The starting design was a 76-residue minibinder set against a xylose isomerase-like TIM barrel domain-containing protein from a Candidatus Lokiarchaeota archaeon.

Target sequence: MELGISSLGHIIEYGLSKNYENLVDLILKTSEDCLNFAEANDIKIVELLLDPPEVIKDENKQKFIDLVNAYSLKKQIHGPFIDVNLCTHNDIISNASVESYLKTARICKDIGVNILTIHPGLANFLINSIRDYNKVQLAKSIHKLLNSINNSNINICL

Starting design: QPKGLHVMVVDDKKGKKKQYSFRLPIPDIDEALELLDDEDFDFKVGSTDLTDEEPTPEEIKEARKKIKDFLKKYKN

Folding the sequences together gives this model.
């Protein structure tokens, strides 16, 4: 059992202090600060939040890869969780959520990160019979994700 | 001391692809230590595998101790 640290805490702090210029800057700064904190305190595991993963593209993707790979400690990626819903009965939103996690998984592959944490989303709290459909939809969404990353060395975690 | 720490504990058991994450946001170390002493405080527990295997009470107790020991060391 090992101690770890998540960049989510750093993201919230930089967000509240408005100490960032855009979302790419927020992700890069908080990831670096989290990695530096872990190194300074002998913490062996870092979880980096990629939300949204879609802004980490082109030259910014290479910057992120180079940043993360400059550290020898163990890294994990946490995918988006604010604007996604894998279990929703709304197929448009569920399919878009799968696509956002697939973009996140691509970044995991390019870094060499083996653990991607996802969220099932928000089940229907008003109608219990729709919750059964939410369970079925979640299984479908996870199946789509696993099939698309089938030959990669990435473990999906909830 | 950095504000807004999100400390977790990871139990990576080889050969099972299983990882428990216990997450505690820490805006204030003294406040976090008080929460960790409250047995009624519902620790947010994440699992990093796709099985529904829950952490045992012993695993939860070990995770609380590990976070608490780190926070005490870091505070001083």
């Amino acid at each position: 059992m090992e101690l770890g640290i998540s960049s989510l805490g750093h993201i919230i702090e930089y967000g509240l202090s408005k100490n960032y210029e855009n979302l790419v800057d927020l992700i890069l700064k908080t990831s670096e600060d989290c990695l530096n904190f872990a190194e300074a305190n002998d913490i062996k595991i870092v979880e980096l939040l990629l939300d949204p993963p879609e802004v980490i593209k082109d030259e910014n993707k290479q910057k992120f890869i180079d940043l993360v790979n400059a550290y020898s400690l163990k890294k994990q990626i946490h995918g988006p969780f604010i604007d996604v819903n894998l279990c929703t009965h709304n197929d448009i939103i569920s399919n878009a959520s799968v696509e956002s996690y697939l973009k996140t998984a691509r970044i995991c592959k390019d870094i060499g990160v083996n653990i991607l944490t996802i969220h099932p989303g928000l089940a229907n709290f008003l109608i219990n019979s729709i919750r059964d459909y939410n369970k079925v939809q979640l299984a479908k969404s996870i199946h789509k994700l696993l099939n698309s990353i089938n030959n990669s060395n990435i473990n999906i975690c909830l | 001391q950095p504000k807004g720490l999100h400390v977790m504990v990871v139990d990576d058991k080889k050969g099972k692809k299983k990882q428990y994450s216990f997450r505690l946001p820490i805006p204030d170390i003294d406040e976090a230590l008080e929460l960790l002493d409250d047995e009624d405080f519902d620790f947010k527990v994440g699992s990093t595998d796709l099985t529904d295997e829950e952490p045992t009470p012993e695993e939860i107790k070990e995770a609380r101790k590990k976070i608490k020991d780190f926070l005490k060391k870091y505070k001083n």

The binder's first strand and the loop before it formed backbone hydrogen bonds with target Glu2, Gly4 and Ser6. Its third strand paired with target Leu158, and its second helix covered target Met1, Leu3 and Phe37. All structures and binding outcomes here were computed, not measured. Each mutant was built from and compared with the best design so far, called the template.

Val9→Met/Lys66→Tyr changed a first-strand residue and a second-helix residue that both touched target Met1. Following these substitutions, the binder was predicted to bind less tightly. Met9 spread over target Met1, Glu2 and Leu3, and Tyr66 also moved onto Leu3, so the two may have crowded each other.

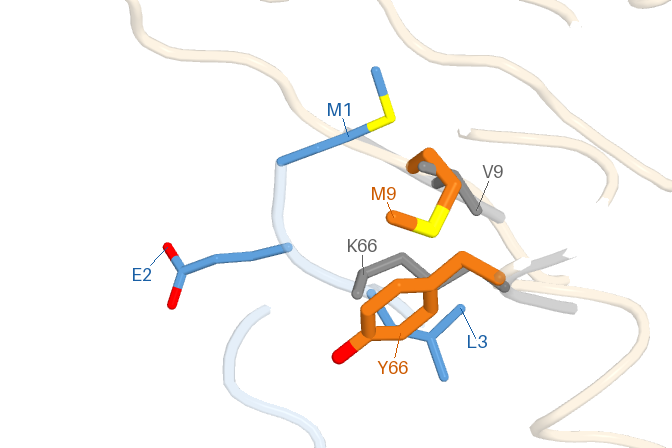
Val9→Met/Lys66→Tyr beside target Met1, Glu2 and Leu3, with old side chains gray, new ones orange and target residues blue. Only one of the repeated predictions is pictured each time, with dashes for its possible hydrogen bonds; the discussion ignores those that don't recur across predictions.

Met8→His/Asp12→Ala/Gln19→Met replaced strand residues that respectively packed against target Gly4 and Glu47, formed a salt bridge with target Lys74, and hydrogen-bonded to target Gln76. Its predicted binding was judged far worse. The binder could not be placed reliably, leaving no contacts to explain why.

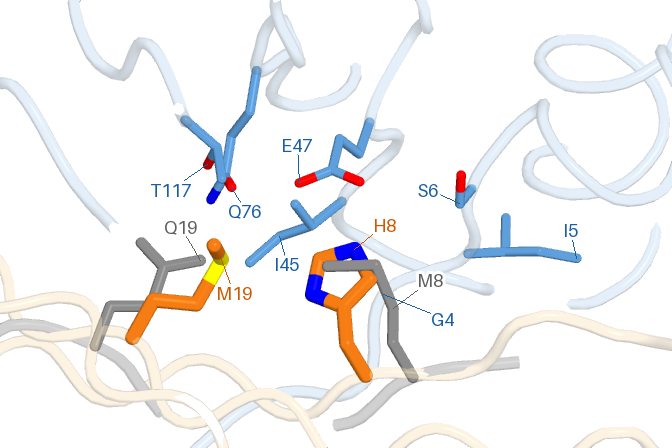
Met8→His/Gln19→Met near target Gly4, Glu47 and Gln76.

Ser47→Leu/Ala63→Thr altered the strand residue paired with target Leu158 and a helix residue grazing target Met1. This was a predicted loss for binding. Thr63 added little contact, while Leu47 lost the backbone hydrogen bond, probably loosening the third strand.

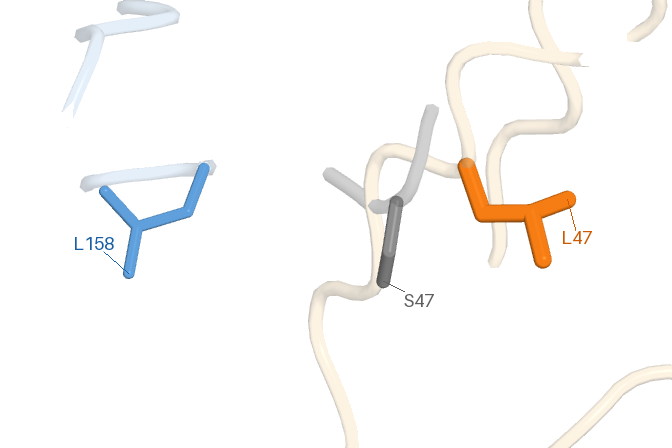
Ser47→Leu beside target Leu158.

Pro2→Leu/Gly4→Tyr/Gln19→Tyr changed two loop residues that only skimmed the target's helices, along with the partner of target Gln76. Once these were in the sequence, predicted affinity was much higher. Leu2 packed against target Glu13 and Phe37, Tyr4 covered target Gly9, Ile12, Glu13 and Leu16, and the backbones of binder Lys3 and Tyr4 hydrogen-bonded to Glu13. Tyr19 kept the bond to Gln76 while reaching target Ile115 and Cys157. Burying more nonpolar surface probably helped, although no substitution could be credited alone. This mutant became the template.

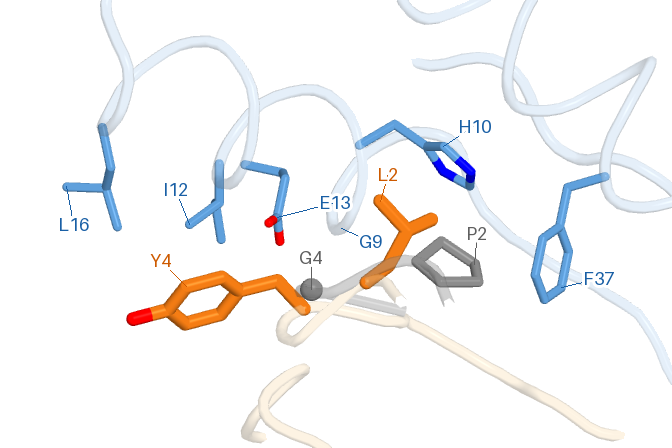
Pro2→Leu/Gly4→Tyr near target Gly9, Ile12, Glu13, Leu16 and Phe37.

Leu2→Pro/Tyr4→Gly/Gly46→Pro restored the original loop over the target's helices and changed a third-strand glycine near target Leu158. For this mutant, computed affinity declined steeply. The loop's packing and its bonds to target Glu13 vanished, suggesting that the larger side chains mattered, though proline may also have strained the strand.

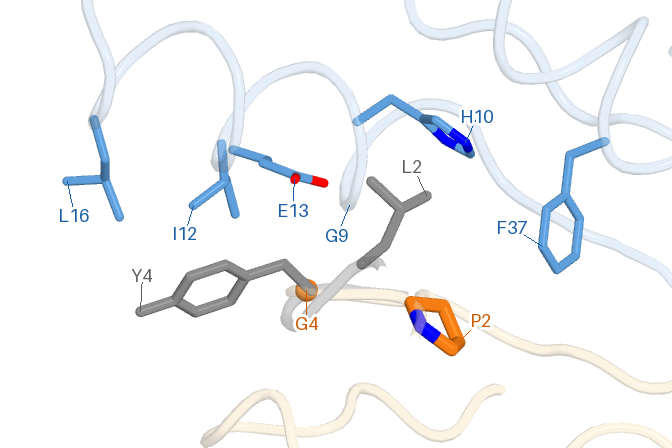
Leu2→Pro/Tyr4→Gly near target Gly9, Ile12, Glu13, Leu16 and Phe37.

Tyr4→Ile/His6→Leu/Ala63→Val replaced the ring lying along target Gly9 to Leu16, the loop histidine against target Ser6 and Leu8, and the alanine near target Met1. Following these changes, the binder was expected to bind far less tightly. Val63 reached Met1, but Ile4 held only Gly9, and Leu6 lost the backbone bond to Ser6. The loop had apparently lost much of its grip.

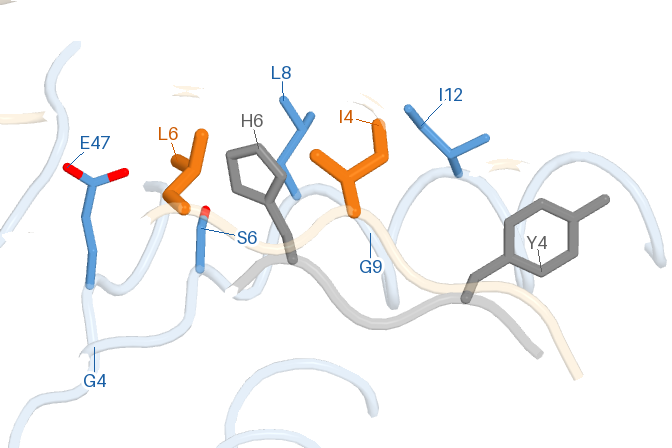
Tyr4→Ile/His6→Leu near target Ser6, Leu8, Gly9 and Ile12, with the old binder laid onto the new pose.

Leu2→His/Leu5→Phe/Lys66→Ile exchanged two loop leucines on target Phe37 and the lysine on target Met1. Against the template, its modelled binding was judged worse. His2 hydrogen-bonded to target Glu13, Phe5 reached target Ile5, and Ile66 reached target Leu3. These additions perhaps failed to offset losses elsewhere, including binder Lys3's backbone bond to Glu13.

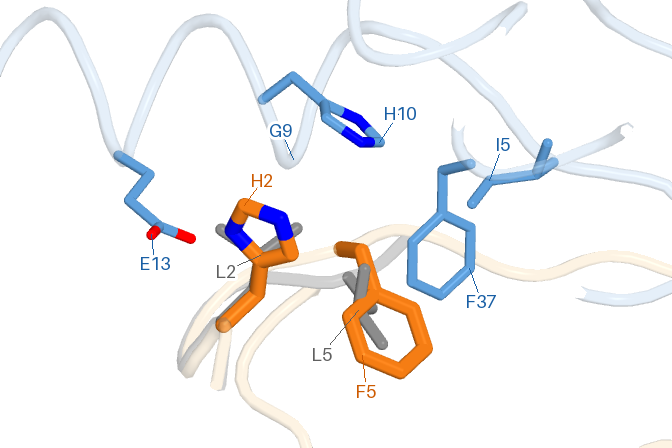
Leu2→His/Leu5→Phe near target Ile5, Glu13 and Phe37.

Lys3→Arg/Val7→Ile/Leu50→Ile altered the loop lysine bonded to target Glu13, a strand valine grazing target Leu3, and a loop leucine on target Leu158. The combination was a computed loss for binding. Arg3 formed salt bridges with target Glu13 and Asp33, but neighboring binder Leu2 lost its packing. Surface salt bridges compete with water and may have been poor compensation.

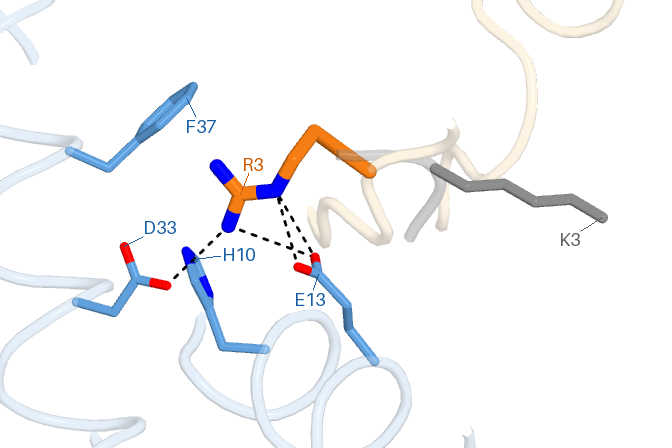
Lys3→Arg near target Glu13, Asp33 and Phe37.

Asp12→Trp/Glu62→Met/Phe70→Leu replaced the partner of target Lys74, a helix residue on target Met1, and the helix ring nestled among target Leu3, Phe37, Asn41 and Ile43. Once these were in place, predicted affinity was much lower. No dependable arrangement emerged, so blaming the lost charge or the lost ring remained conjecture.

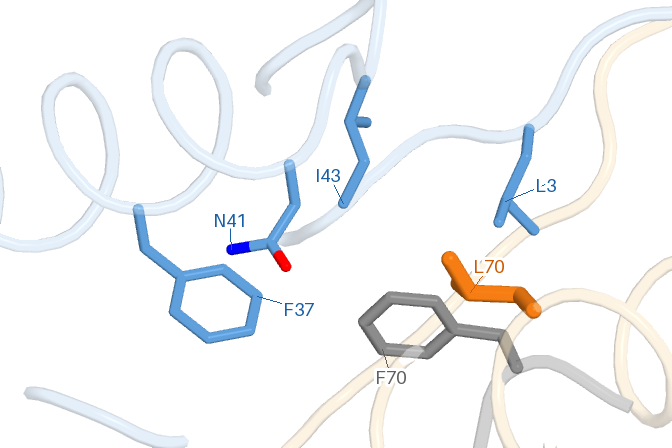
Phe70→Leu near target Leu3, Phe37, Asn41 and Ile43.

Thr48→Ala/Ala63→Leu shortened a loop residue on target Asn155 and Cys157 and lengthened the one near target Met1. Modelled affinity declined sharply. Leu63 packed against Met1, but binder Phe22 lost its contact there, and Ala48 only brushed the target. Either lost packing could have contributed.

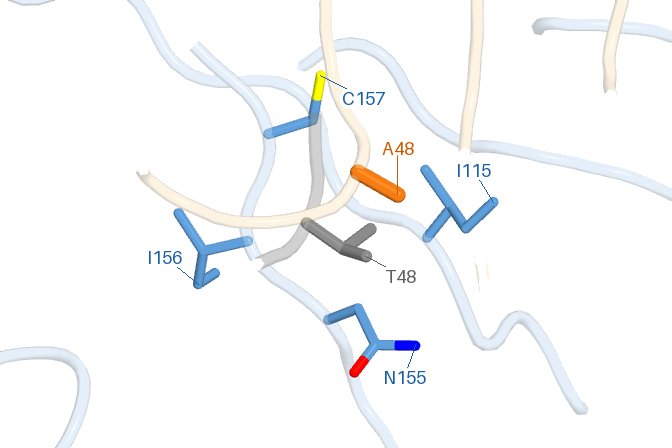
Thr48→Ala near target Ile115, Asn155, Ile156 and Cys157.

Leu2→Ser/His6→Phe changed the leucine on target Glu13 and Phe37 and the histidine on target Ser6 and Leu8. Following this pair, the binder was predicted to bind much less tightly. Phe6 preserved the histidine's contacts, whereas Ser2 made no lasting ones, plausibly being too small and polar for Phe37. A cost from Phe6 could not be excluded.

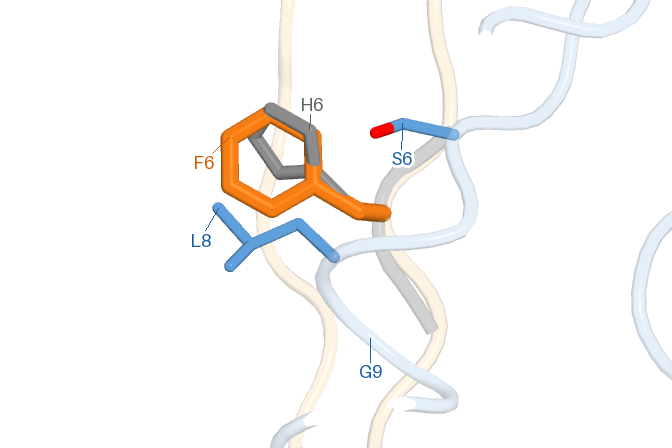
His6→Phe beside target Ser6, Leu8 and Gly9.

Met8→Phe/Gly46→Asp replaced the first-strand methionine over target Gly4 and Glu47 and the glycine skimming target Cys157 and Leu158. Its computed binding was judged better. Phe8 kept the backbone bond to Gly4 and extended its packing to target Ile5, Ser6 and Gln76, while Asp46 settled against Leu158. The ring probably filled space left open by the target's glycine, though Asp46 may have shared the credit. Both substitutions entered the template.

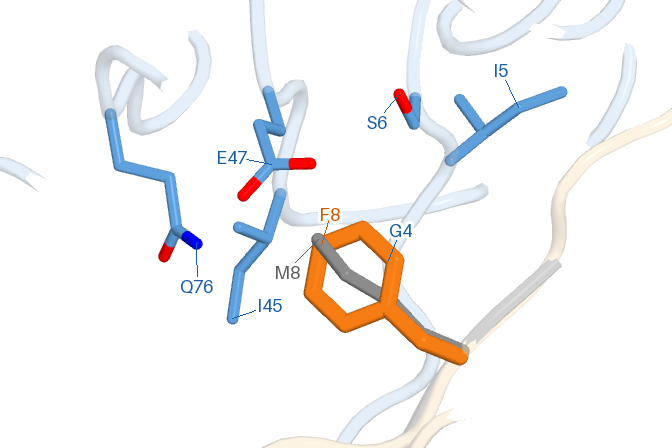
Met8→Phe near target Gly4, Ile5, Ser6, Glu47 and Gln76.

His6→Phe/Asp12→Glu/Asp40→Asn changed the histidine on target Ser6, the partner of target Lys74, and a loop residue without stable target contacts. This was a large predicted loss for binding. Glu12 kept the salt bridge, and the Phe6 ring lay toward target Gly9 and Ile12, where binder Pro27 lost contact. These shifts did not readily explain so large an effect.

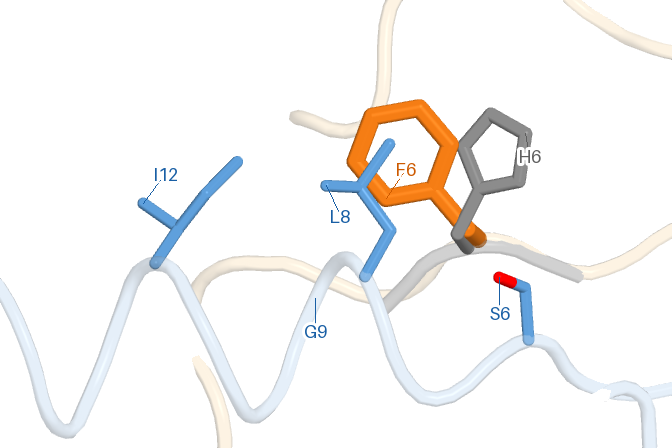
His6→Phe near target Ser6, Leu8, Gly9 and Ile12.

His6→Phe/Asp11→Phe/Asp40→Asn repeated two of those substitutions and altered a strand aspartate on target Met1. Once these were introduced, expected affinity was much lower. Phe11 stayed on Met1, Phe6 again leaned toward target Ile12, and binder Asp12 lost its salt bridge. The recurring losses suggested that histidine better suited the site beside polar target Ser6, although it was never replaced alone.

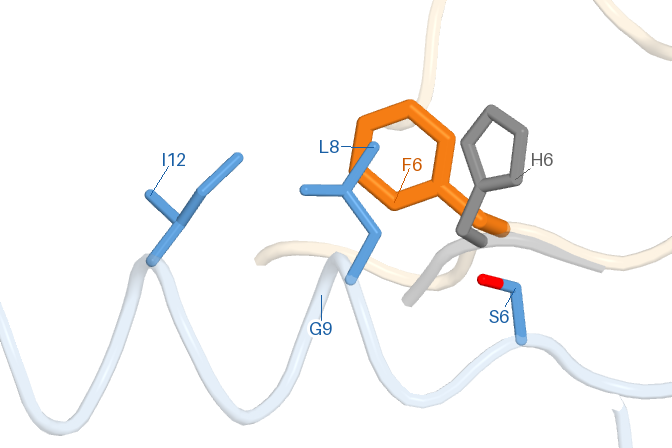
His6→Phe with target Ser6, Leu8, Gly9 and Ile12.

Leu5→Ala/Val9→Ile/Tyr74→Leu shrank two residues on target Phe37 and enlarged one on target Met1. For this mutant, predicted affinity declined. Ile9 reached target Leu3 and Leu74 retained Phe37, but Ala5 lost it, and both loop backbone bonds to target Glu13 disappeared. Leu5 had probably helped position the loop.

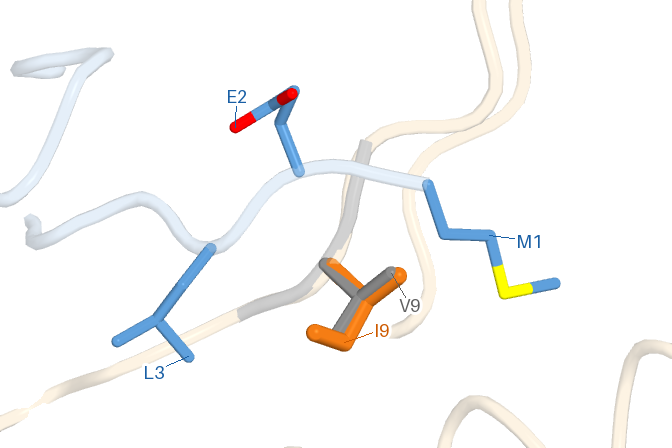
Val9→Ile beside target Met1, Glu2 and Leu3.

Phe8→Gly/Arg23→Tyr/Ser47→Gln replaced the ring over target Gly4, the second-strand arginine salt-bridged to target Glu47, and the serine paired with target Leu158. Following these substitutions, modelled binding was far weaker. Gly8 and Gln47 kept their backbone bonds, but the ring's packing was gone, and Tyr23 traded the salt bridge for contact with target Ile12. Strand pairing alone seemed insufficient.

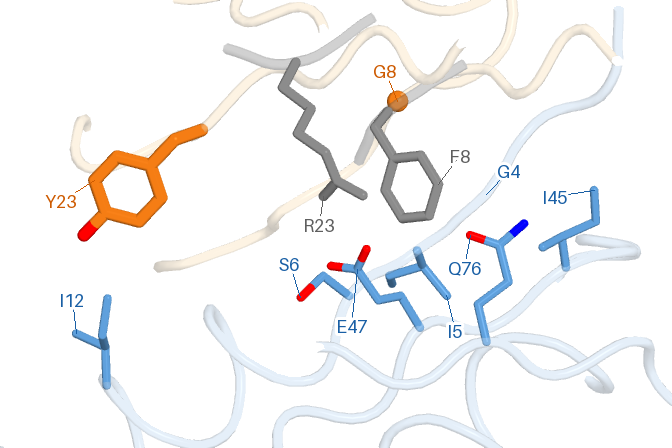
Phe8→Gly/Arg23→Tyr near target Gly4, Ile12, Glu47 and Gln76.

Phe8→Tyr/Val10→Thr/Ser47→Phe put hydroxyls on the residues covering target Gly4 and Ile45 and enlarged the partner of target Leu158. Its predicted binding was judged far worse. Tyr8 hydrogen-bonded to target Gln76, but Thr10 stopped packing against Ile45, perhaps because it was too polar. Phe47, like leucine earlier, lost the backbone bond, another possible cause.

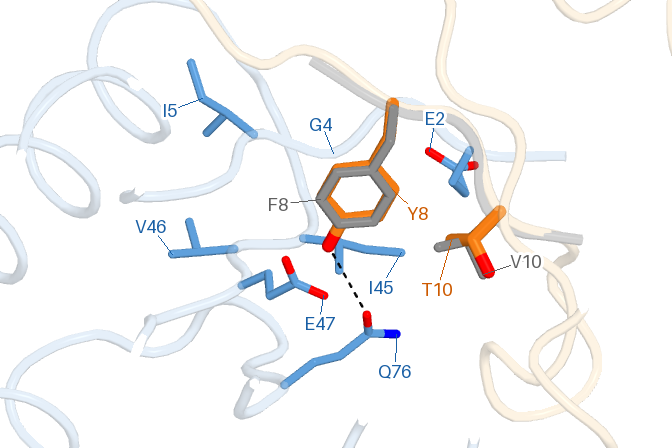
Phe8→Tyr/Val10→Thr near target Gly4, Ile45, Glu47 and Gln76.

Tyr4→Asp/Arg23→Leu/Ala63→Tyr changed the ring on target Ile12 and Leu16, the partner of target Glu47, and the alanine near target Met1. The set was a large computed loss for binding. Tyr63 reached Met1, but Asp4 retained only target Gly9, and Leu23 could form no salt bridge. A short acid probably suited neither the nonpolar patch nor nearby target Glu13.

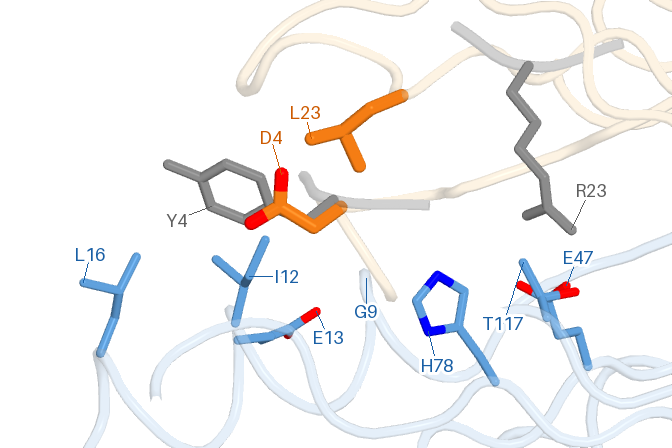
Tyr4→Asp/Arg23→Leu near target Gly9, Ile12, Glu13, Leu16 and Glu47.

Leu5→His/Tyr19→Thr replaced the leucine on target Phe37 and the tyrosine on target Gln76 and Ile115. Predicted affinity declined greatly. His5 still touched Phe37, but binder Leu2 no longer did. Thr19 kept Ile115 yet lost the hydrogen bond, presumably being too short to reach Gln76.

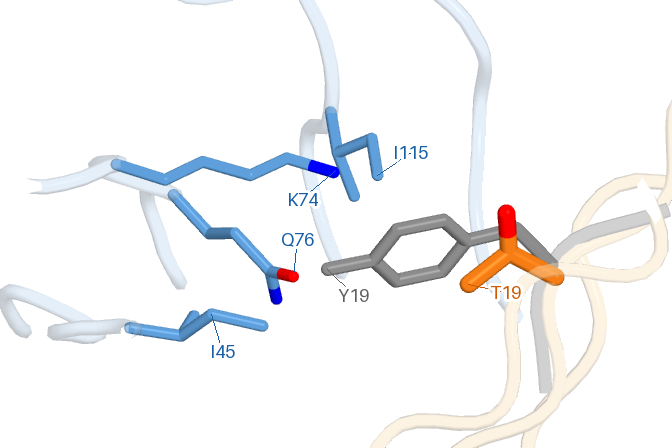
Tyr19→Thr near target Ile45, Lys74, Gln76 and Ile115.

The best design overall carried Pro2→Leu/Gly4→Tyr/Met8→Phe/Gln19→Tyr/Gly46→Asp. Its interface was confidently modelled, and its predicted binding was far better than that of the starting design.

Final sequence: QLKYLHVFVVDDKKGKKKYYSFRLPIPDIDEALELLDDEDFDFKVDSTDLTDEEPTPEEIKEARKKIKDFLKKYKN

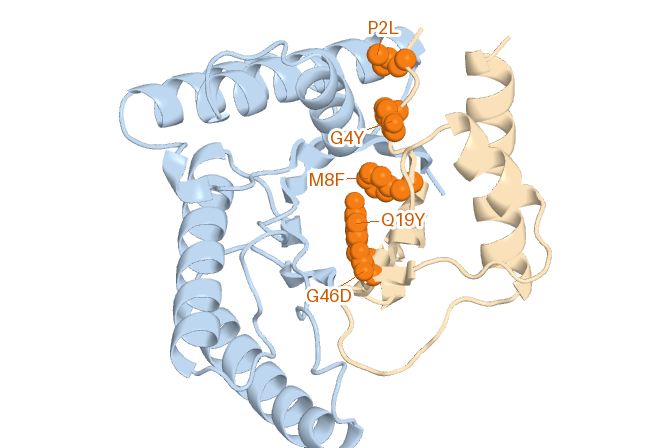
The final complex, with the target pale blue, the binder pale orange and side chains that differ from the start as orange spheres.

The predictions favored a binder that paired its backbone with target Glu2, Gly4, Ser6 and Leu158 and covered the adjoining surfaces with well-fitted side chains. In the binder's loop, this meant leucines at positions 2 and 5 against target Phe37, tyrosine at 4 across target Ile12 and Leu16, and histidine at 6. On its strands, it meant phenylalanine at 8 over target Gly4, nonpolar valine at 10 against target Ile45, and tyrosine at 19 to reach target Gln76 and Ile115. The favored binder also had Asp46, Ser47 and Thr48 along the target's terminal strand, Phe70 in a largely hydrophobic patch, and Asp12 and Arg23 opposite target Lys74 and Glu47.

The predictions disfavored mutants that shrank these packing residues or made them more polar, removed the salt bridges, replaced binder His6, enlarged binder Ala63, or put a bulky hydrophobic residue at binder position 47. Because substitutions always came in groups, each positional preference remained an inference. New contacts were often not enough when established ones were lost alongside them.